# Reading an antibody's interface with phospholipase D

Our target today is a bacterial phospholipase D, and our binder is an antibody Fv. The structures and binding effects I describe are all computed inferences; none has been observed in an experiment. Residues are numbered straight along each chain as shown.

Target: MAPATDMPQLVIDAEHFTRVVSQGILQAKLSIDIATADFKAMLVPDGGGRRAVSIVRVLEKLARRGVEIRLLHAGTPSSAALVDLKRALPEKLTIRRCPRLHAKAVIIDCAWMYLGSANLTGAGLGAKGQGRRNFEWGICTTWPALIDGVLEQFNALWEGHRCTDCRRKDICPVPLEEPEL

Starting antibody, heavy-chain and light-chain: VH: DVQLQESGPSLVKPSQTLSLTCSVTGDSVSNYDWSWIRKFPGNRLEYMGYVYDPEDKFYNPSLKSRISITRDTSKNQYYLDLNSVTTEDTATYYCANRSPDYWGQGTLVTVSA VL: DIVLTQSPATLSVTPGNSVSLSCRASQSENSIFHWYQQKSHESPRLLIKFASSRLSGIPSRFSGSGSGTDFTLSINSVETEDFGMYFCQQRNVYLSTFGGGTKLEIK

Backbone model:
């Protein structure tokens, strides 16, 4: 029987930044798997809490420290945030694109998961004030069966298993495309 | 491009401390977590532990507190100290980042009287 | 303690034939799984991440599969440059554990 702390917990609006970014992404030690329909540069604390830096910088530092990062997105390949991430990127961060992806998930260290409405953007997961941020709802959980289920779906897209029978070639001329510099 | 080079003795007597240095070039030692990995005769690999800073490190419990991994940012180096060695500590020692995907060339250390 | 059991310990093969190498983990939660190759007198080389994601520059004849506790590295049409040691690895937030290795040698 799973402990009560394994039950999914609701994540509402401003809680997304605290729960998913500050307590999740910034604390990763092994891996980060991100599914997002849109990715934009957003500002996060640099660990000391005195200044803000781009999430791109944070992901770069985590990757240099050996965190394996996979970013699966549906955005424009030439978007400024993706180009900046590609330029800063050490080899442990890999980006793939599936324009049919509409899921939003963040999995940290294979042991914690957010699943909800928020994209990896300032208005979604970021720290914009209450009057400027999106209304976002989701859950977080440490429940292994739920995490493994989402990882299975993530991996199927990541490895191209859904591309063979895809009928949306009109919006995806280069399956699993990484941004070009 | 990051490069790693081990240095230290090739022969150590039982009960002594094995001390190895890894010199890092191509980037700052402070940007990575650093580990030591050894390969025994018979090709078995053992991950010995990692260090990033004094508060972010971990050692393989199999080494029973005999191990210390430290770094020196001013010299761009990190170190292995393995206390109270026996002939069973004879191995090729590699420095590596935490993953690992950057590896040194390896240095054979023989423990014998 | 996590234990990775690789089998067989030695695999003799004629170039051109295909082989499969097995790795079984005693536990799988909160970890990621990789495959390495080590040729004589060289440092280990990472081949496959996340059980199945081949690194750039690794020939397509290498593939990985499996999940949970059972993993397989397949080499389709082995070439002479493929002979050497193969190790599986499981990482968690604290440690890496390596399997005992499979030696791939010419028959």
């Amino acid at each position: 029987m799973a402990p009560a702390t394994d039950m999914p917990q609701l994540v509402i609006d401003a809680e997304h930044f605290t729960r998913v970014v500050s307590q999740g992404i910034l604390q990763a030690k092994l891996s980060i798997d991100i599914a997002t329909a849109d990715f934009k540069a957003m500002l996060v604390p640099d660990g000391g809490g005195r200044r803000a830096v781009s999430i791109v910088r944070v992901l770069e530092k985590l990757a240099r420290r050996g965190v394996e990062i996979r970013l699966l997105h549906a955005g424009t390949p030439s978007s400024a945030a993706l180009v900046d991430l590609k330029r800063a990127l050490p080899e442990k961060l890999t980006i793939r694109r599936c324009p049919r992806l509409h899921a939003k998930a963040v999995i940290i260290d294979c042991a914690w998961m957010y699943l909800g409405s928020a994209n990896l953007t300032g208005a979604g997961l970021g720290a914009k004030g209450q009057g400027r941020r999106n209304f976002e709802w989701g859950i977080c959980t440490t429940w292994p069966a739920l995490i493994d289920g989402v990882l299975e779906q993530f991996n199927a897209l990541w490895e191209g298993h859904r591309c063979t029978d895809c009928r949306r070639k009109d919006i995806c001329p280069v399956p699993l495309e990484e941004p070009e510099l | 491009d990051v490069q790693l080079q081990e240095s230290g003795p090739s022969l150590v007597k039982p009960s002594q401390t094995l001390s190895l240095t890894c010199s890092v070039t191509g980037d700052s030692v402070s940007n990575y977590d650093w580990s030591w990995i050894r390969k025994f005769p018979g090709n078995r690999l053992e991950y010995m532990g990692y260090v990033y800073d004094p508060e972010d490190k971990f050692y393989n419990p199999s080494l029973k507190s005999r191990i210390s991994i430290t770094r020196d940012t001013s010299k761009n180096q990190y170190y292995l100290d393995l206390n109270s060695v026996t002939t069973e500590d004879t191995a090729t020692y590699y420095c590596a980042n935490r993953s690992p995907d950057y590896w040194g060339q390896g240095t054979l250390v023989t423990v014998s009287a | 303690d996590i234990v990775l059991t690789q089998s067989p310990a030695t695999l003799s093969v004629t170039p051109g034939n295909s082989v499969s190498l097995s790795c079984r983990a005693s536990q799988s939660e909160n970890s990621i799984f990789h495959w390495y190759q080590q040729k004589s007198h060289e440092s280990p080389r990472l081949l496959i991440k996340f059980a199945s994601s081949r690194l750039s520059g690794i020939p397509s004849r290498f593939s990985g599969s499996g999940s949970g506790t059972d993993f397989t590295l397949s080499i389709n049409s082995v070439e002479t440059e493929d002979f050497g040691m193969y190790f599986c690895q499981q990482r968690n937030v604290y440690l890496s554990t390596f399997g005992g290795g499979t030696k791939l040698e010419i028959k």

## CDR-H2 and the light-chain loops

Round one brings two substitutions, heavy-chain D56Y and light-chain S31D. In the starting design, D56 sits in CDR-H2 and makes a salt bridge with target R65. S31, in CDR-L1, has only slight contact with target L30 and C110. The D56Y and S31D variant probably binds far less strongly, so the starting design remains the current lead. The model can't place the new side chains reliably, so there are no new contacts to read. One plausible reason is charge: tyrosine can't replace the acid that pairs with R65.

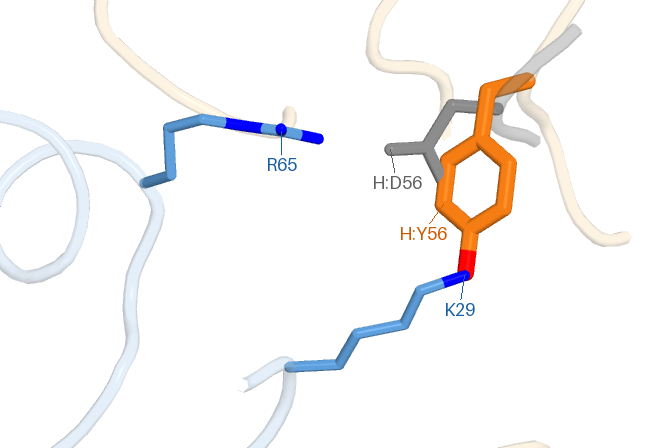
Heavy-chain D56Y laid onto the earlier design's pose, with the old side chain in gray, the new one in orange, and target K29 and R65 in blue. Each close-up shows one of several predicted models, with close polar atoms joined by dashes; a bond that most other predictions lack is treated as absent in the text.

Round two moves to the light-chain, with F50N and R91L. F50, in CDR-L2, lies against target E68 and R70. R91, in CDR-L3, does three jobs: it rests on L30, hydrogen-bonds to the backbone of G66, and forms a salt bridge with E68. The pair yields a binder that, compared to the current lead, is predicted to grip the target far less firmly. It is not carried forward. N50 keeps only a faint contact with R70, and L91 only a faint one with L30. Leucine has no charge to offer E68, which probably hurts, though the two substitutions can't be separated here.

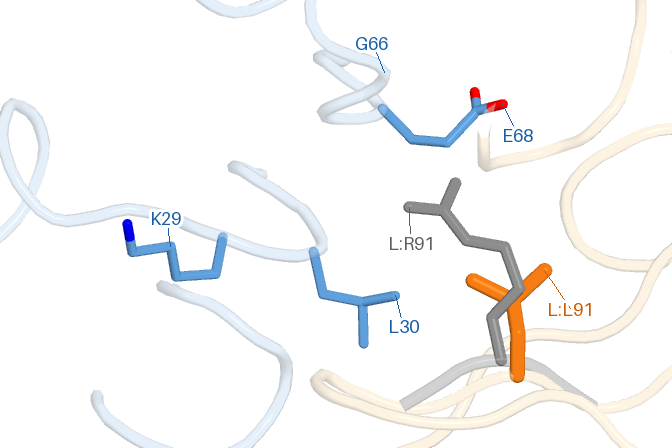
Light-chain R91L beside target K29, L30, G66 and E68.

Round three combines heavy-chain D33T, heavy-chain Y52N and light-chain R91K. D33, in CDR-H1, makes a salt bridge with target R65, and Y52, in CDR-H2, lies flush against the same arginine. R91 still has its three jobs. Predicted change in binding for the trio: a large decrease. The lead stands. T33 stays against R65 and hydrogen-bonds to its backbone, but the salt bridge is gone. N52 hardly meets R65 at all. K91 keeps L30 and loses both G66 and E68, so a positive charge alone doesn't preserve what the arginine does. The likely cost is this combined loss of charge pairing and aromatic surface, with no way to apportion it.

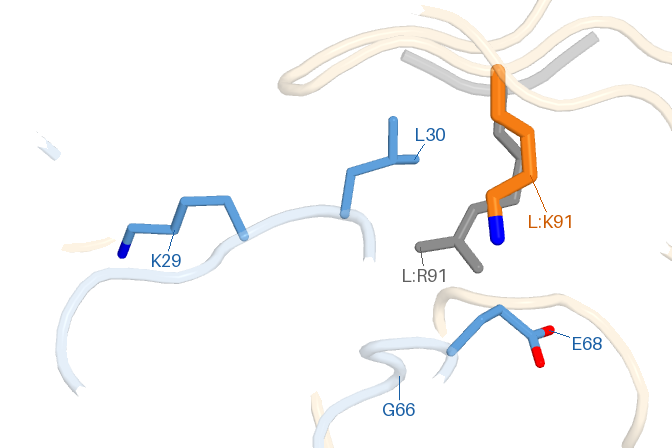
Light-chain R91K beside target K29, L30, G66 and E68.

## The rim of the interface

Round four tries heavy-chain K57I, in CDR-H2, with light-chain E29R, in CDR-L1. Neither original residue holds a steady contact with the target. I'd list the predicted effect of this pair on binding as favorable, and both substitutions go into the new current lead. Yet neither I57 nor R29 shows a steady target contact here either. The contacts don't explain the gain, and we can't say which substitution supplies it.

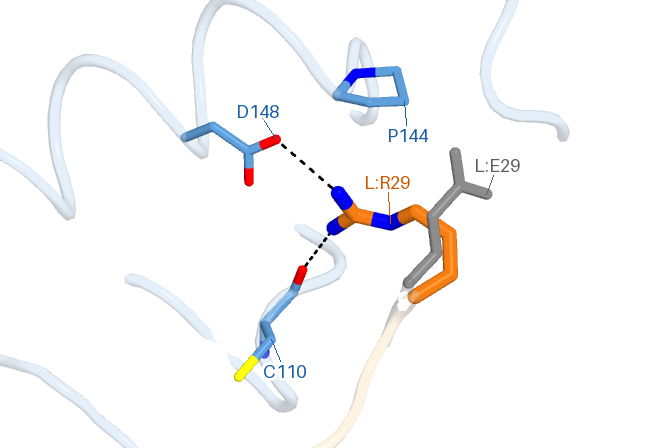
Light-chain E29R with target C110, P144 and D148.

Round five makes three substitutions: heavy-chain N31D, light-chain F50M and light-chain N92D. N31, in CDR-H1, grazes target R64 and R65. F50 covers E68 and R70, and N92, in CDR-L3, grazes L30. Taken together, the three appear to be roughly binding-neutral in the prediction, and the lead stays as it was. All three new residues meet the same target residues as before, and light-chain K49 picks up a hydrogen bond to target T94. Methionine is also large and nonpolar, which may be why it can stand in for phenylalanine at position 50.

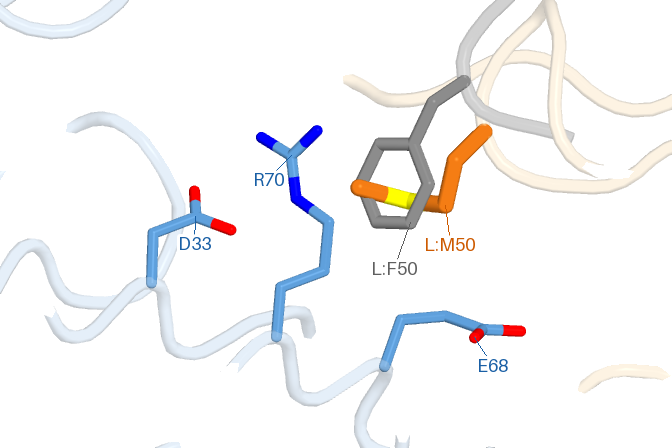
Light-chain F50M with target D33, E68 and R70.

## The tip of CDR-H3

Round six is a single substitution, heavy-chain S99N. S99 sits in CDR-H3 and hydrogen-bonds to target K92. The change: S99N. The predicted verdict: stabilizing for binding. It joins the lead. N99 trades the K92 bond for a hydrogen bond to E68 and now rests against G66. Asparagine's side chain is longer than serine's and still polar, which probably lets it serve both neighbors.

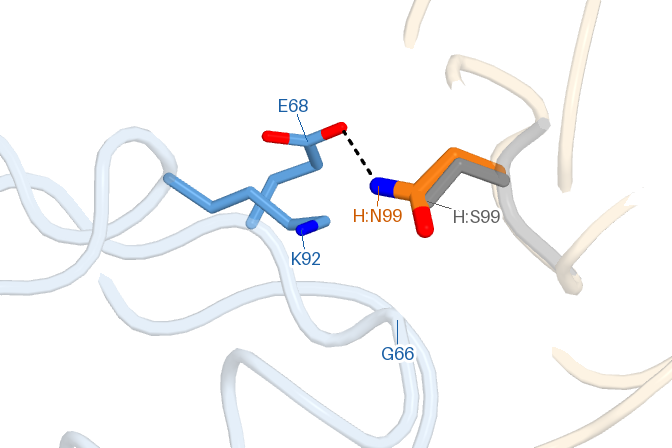
Heavy-chain S99N with target G66, E68 and K92.

## CDR-H1 and the arginine pair

Round seven puts two large aromatics into CDR-H1: heavy-chain N31W and D33Y. N31 makes light contact with target R64 and R65, while D33 has its salt bridge with R65. The N31W and D33Y variant probably binds far less strongly, and it is set aside. W31 does settle against R64, but Y33 only brushes K29 and R65. Elsewhere, heavy-chain D56 loses its salt bridge with R65, and light-chain R91 loses both G66 and E68. The new bulk may be disturbing the fit, and Y33 also lacks the charge that D33 offered R65.

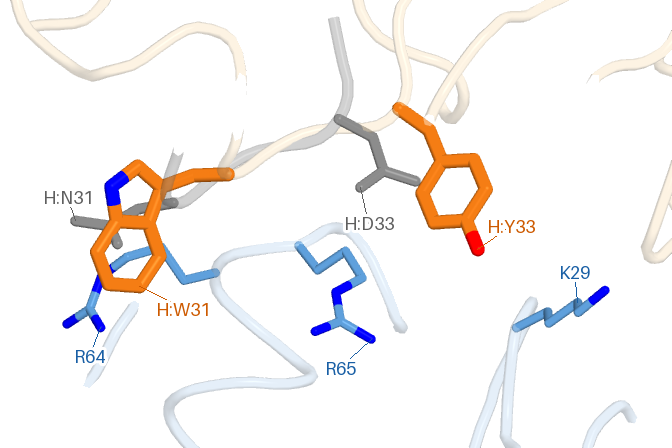
Heavy-chain N31W and D33Y with target K29, R64 and R65.

Round eight trims three heavy-chain side chains: N31A, Y52F and P100A. N31 again has its light contact with the arginine pair, Y52 lies against R65, and P100, in CDR-H3, has no steady target contact. This trio yields a binder that, compared to the current lead, is predicted to grip the target far less firmly. The lead is unchanged. The model gives no dependable placement for the new residues, so the contacts can't tell us which substitution does the damage.

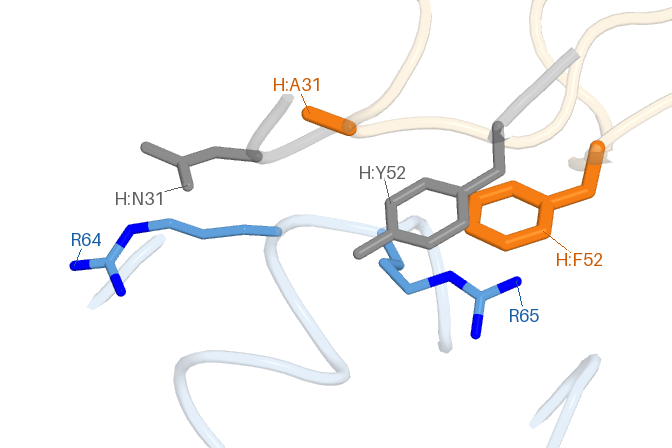
Heavy-chain N31A and Y52F with target R64 and R65.

Round nine takes one of those three alone: heavy-chain Y52F. The old tyrosine lies against target R65. Predicted change in binding for Y52F: about none. The lead stays put. F52 covers R65 just as Y52 did, so the aromatic ring seems to matter here and the hydroxyl does not. It also suggests that the trouble in the previous round comes from N31A, P100A or the combination.

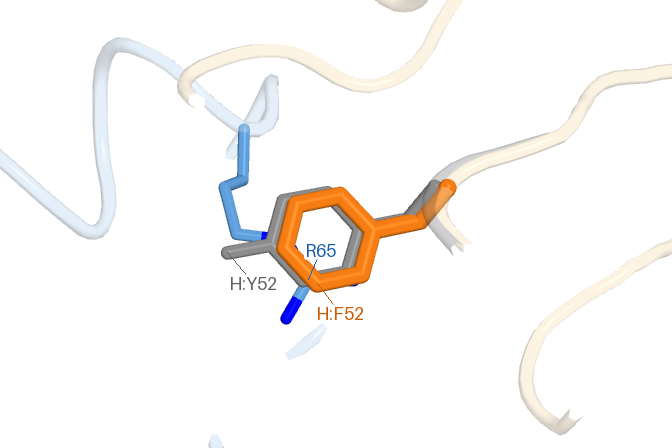
Heavy-chain Y52F with target R65.

Round ten pairs heavy-chain Y32P with light-chain S31I. Y32, in CDR-H1, rests its ring on target R64, and S31 has its faint contact with L30 and C110. I'd list the predicted effect of this pair on binding as strongly unfavorable. It goes no further. Neither new residue can be placed with confidence. Proline lacks the aromatic ring that meets R64, a likely part of the loss, though S31I may contribute too.

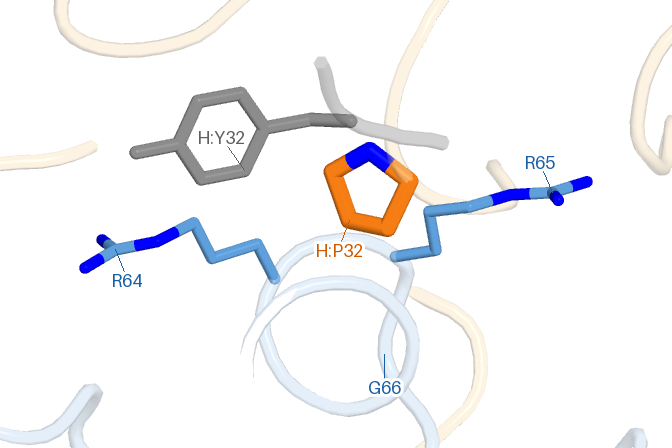
Heavy-chain Y32P with target R64, R65 and G66.

Round eleven makes three heavy-chain substitutions: D33A, Y52F and P54E. D33 holds its salt bridge with target R65, Y52 lies against that residue, and P54, in CDR-H2, has no steady target contact. Taken together, they appear to favor binding in the prediction, and all three enter the current lead. A33 still touches R65 and forms a backbone-to-backbone hydrogen bond with R64. F52 keeps its place on R65, and E54 makes no steady contact. Heavy-chain R98 now hydrogen-bonds to the backbones of K29 and R65, which may help repay the lost salt bridge. Y52F looks neutral alone, so the gain more likely involves D33A, P54E or the combination.

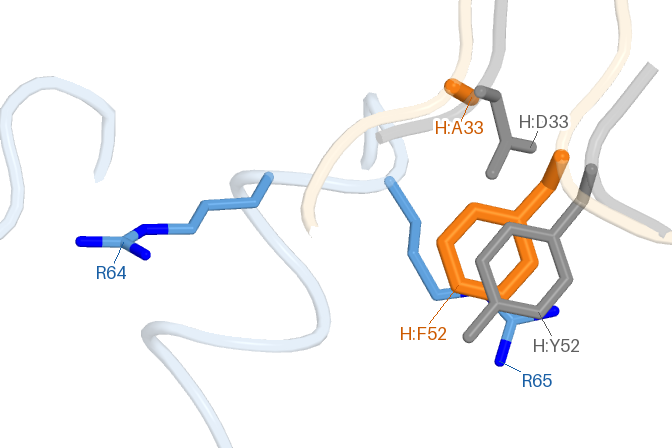
Heavy-chain D33A and Y52F with target R64 and R65.

## CDR-H3 between G66 and K92

Round twelve is heavy-chain N99S, which returns one position to its starting residue. In the lead, N99 rests against target G66 and hydrogen-bonds to E68. The change: N99S. The predicted verdict: destabilizing for binding. N99 stays. S99 goes back to K92, with a hydrogen bond and some surface contact, and gives up G66 and E68. The shorter side chain probably can't hold those two, which agrees with what S99N did in the other direction.

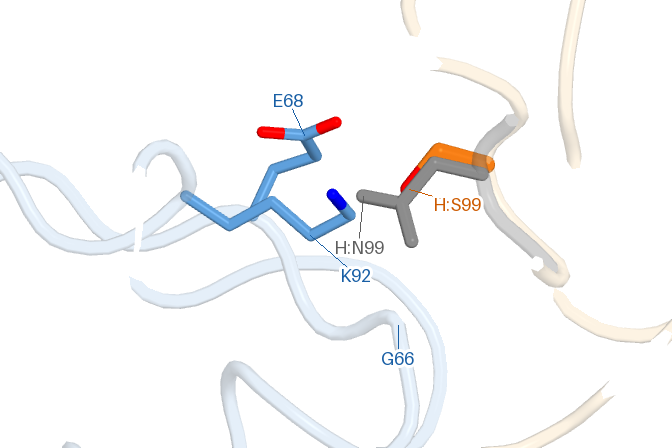
Heavy-chain N99S with target G66, E68 and K92.

## The tyrosine on R64 and the light-chain side

Round thirteen tests heavy-chain Y32F with light-chain S31D. Y32 lies on target R64, and S31 lightly touches L30 and C110. The Y32F and S31D variant probably binds about as strongly, so the lead doesn't move. Both new residues keep the old contacts. Together with Y32P, this hints that position 32 needs its ring more than its hydroxyl. It also makes S31D a less likely culprit in round one, though the surrounding design has changed since then.

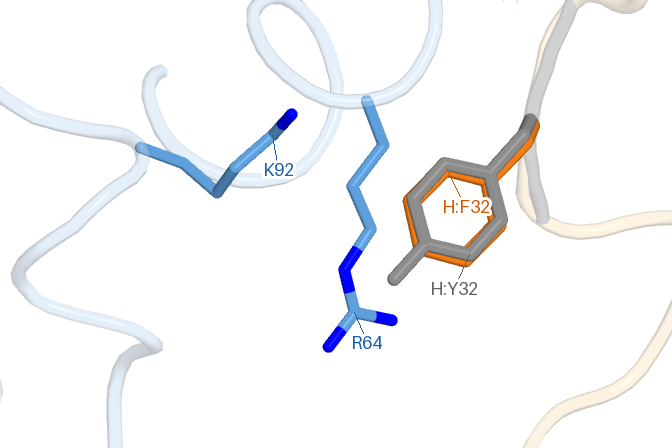
Heavy-chain Y32F with target R64 and K92.

Round fourteen brings light-chain S53R and R91K. S53, in CDR-L2, hydrogen-bonds to target W158 and E159, while R91 holds L30, G66 and E68. The pair yields a binder that, compared to the current lead, is predicted to grip the target far less firmly. It is dropped. R53 ends up near R70, positive beside positive, and K91 again keeps only L30. Heavy-chain D27 also loses its salt bridge with R64. The repulsion at R70 and the missing E68 pairing are both plausible causes.

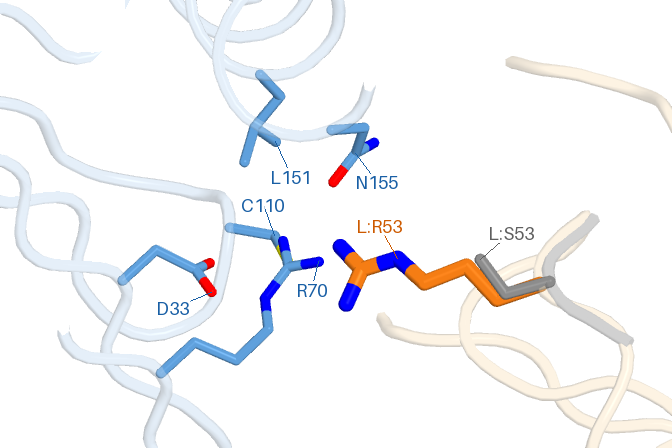
Light-chain S53R, with the old binder laid onto the new pose, near target D33, R70, C110, L151 and N155.

Round fifteen substitutes heavy-chain Y102F, light-chain I32F and light-chain F50I. Y102, in CDR-H3, hydrogen-bonds to target E91 and rests on K92. I32, in CDR-L1, covers L30 and E68, and F50 covers E68 and R70. Predicted change in binding for the trio: a large decrease. The lead holds. F102 has no steady target contact, and I50 has only weak ones. F32 reaches more of the target, adding S31 and C110, yet light-chain R91 loses its salt bridge with E68. Phenylalanine can't make the hydroxyl's hydrogen bond to E91, one likely cost among several.

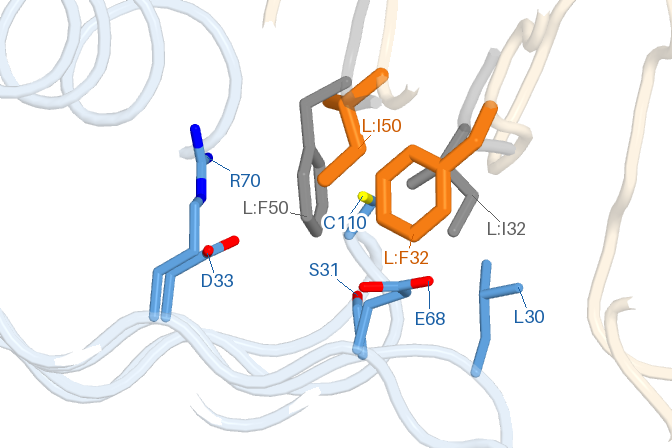
Light-chain I32F and F50I with target L30, S31, D33, E68, R70 and C110.

Round sixteen combines heavy-chain D101L, light-chain R29H and light-chain R91L. D101, in CDR-H3, makes a salt bridge with target K92. R29 now makes one with D148, a contact not seen when it first appeared. R91 has its usual three partners. I'd list the predicted effect of this trio on binding as unfavorable, and the lead is kept. L101 lies against E91, H29 just reaches P144, and L91 just reaches L30. Heavy-chain N99 also gives up its hydrogen bond to E68. Lost charge pairing at all three positions is the likely theme.

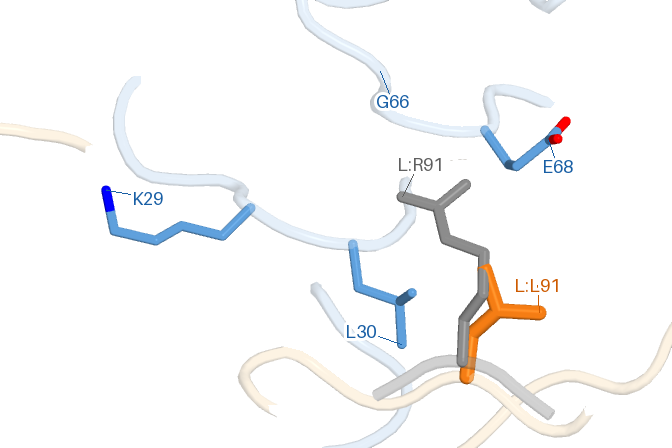
Light-chain R91L with target K29, L30, G66 and E68.

## The whole interface

The best design overall is therefore the lead from round eleven. It carries heavy-chain D33A, Y52F, P54E, K57I and S99N, plus light-chain E29R, and is predicted to bind far better than the starting antibody.

Final antibody, heavy-chain and light-chain: VH: DVQLQESGPSLVKPSQTLSLTCSVTGDSVSNYAWSWIRKFPGNRLEYMGYVFDEEDIFYNPSLKSRISITRDTSKNQYYLDLNSVTTEDTATYYCANRNPDYWGQGTLVTVSA VL: DIVLTQSPATLSVTPGNSVSLSCRASQSRNSIFHWYQQKSHESPRLLIKFASSRLSGIPSRFSGSGSGTDFTLSINSVETEDFGMYFCQQRNVYLSTFGGGTKLEIK

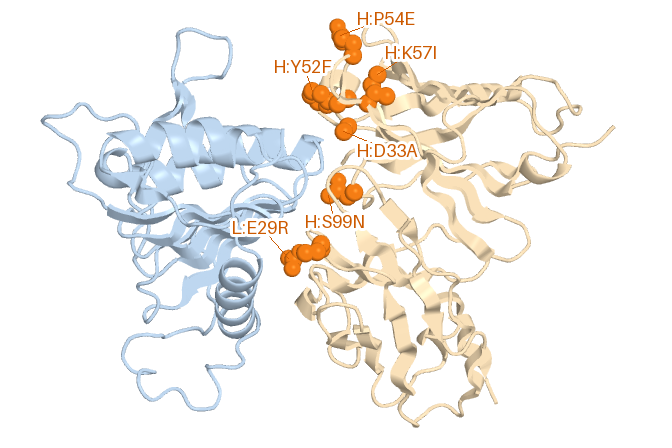
The whole final complex, with the target in pale blue, the binder in pale orange, and the side chains that differ from the start as orange spheres.

## What this target wants from a binder

The predictions favor matching a charged surface carefully. On the heavy-chain side, target R64 and R65 want aromatic rings at positions 32 and 52, where phenylalanine does about as well as tyrosine. They also seem to want acids at D27 and D56. Position 33 is subtler: alanine appears in a favorable combination, while threonine and tyrosine appear only in poor ones, so an acid isn't essential there.

In CDR-H3, the clearest lesson is asparagine at 99, since S99N helps and N99S hurts, each on its own. D101 facing K92 and Y102 facing E91 look worth keeping, though both were changed only in company.

On the light-chain, R91 is the residue to protect. Lysine and leucine each appear twice there, always in weaker designs, though never alone. Position 50 seems to want a large nonpolar side chain: methionine is tolerated in a group, while asparagine and isoleucine appear only in losing ones. A small polar residue suits position 53, and R29 can pair with D148.

What to avoid, then, is added positive charge near R70, bulky aromatics at heavy-chain 31 and 33 together, and any trade that leaves E68 or K92 without its partner.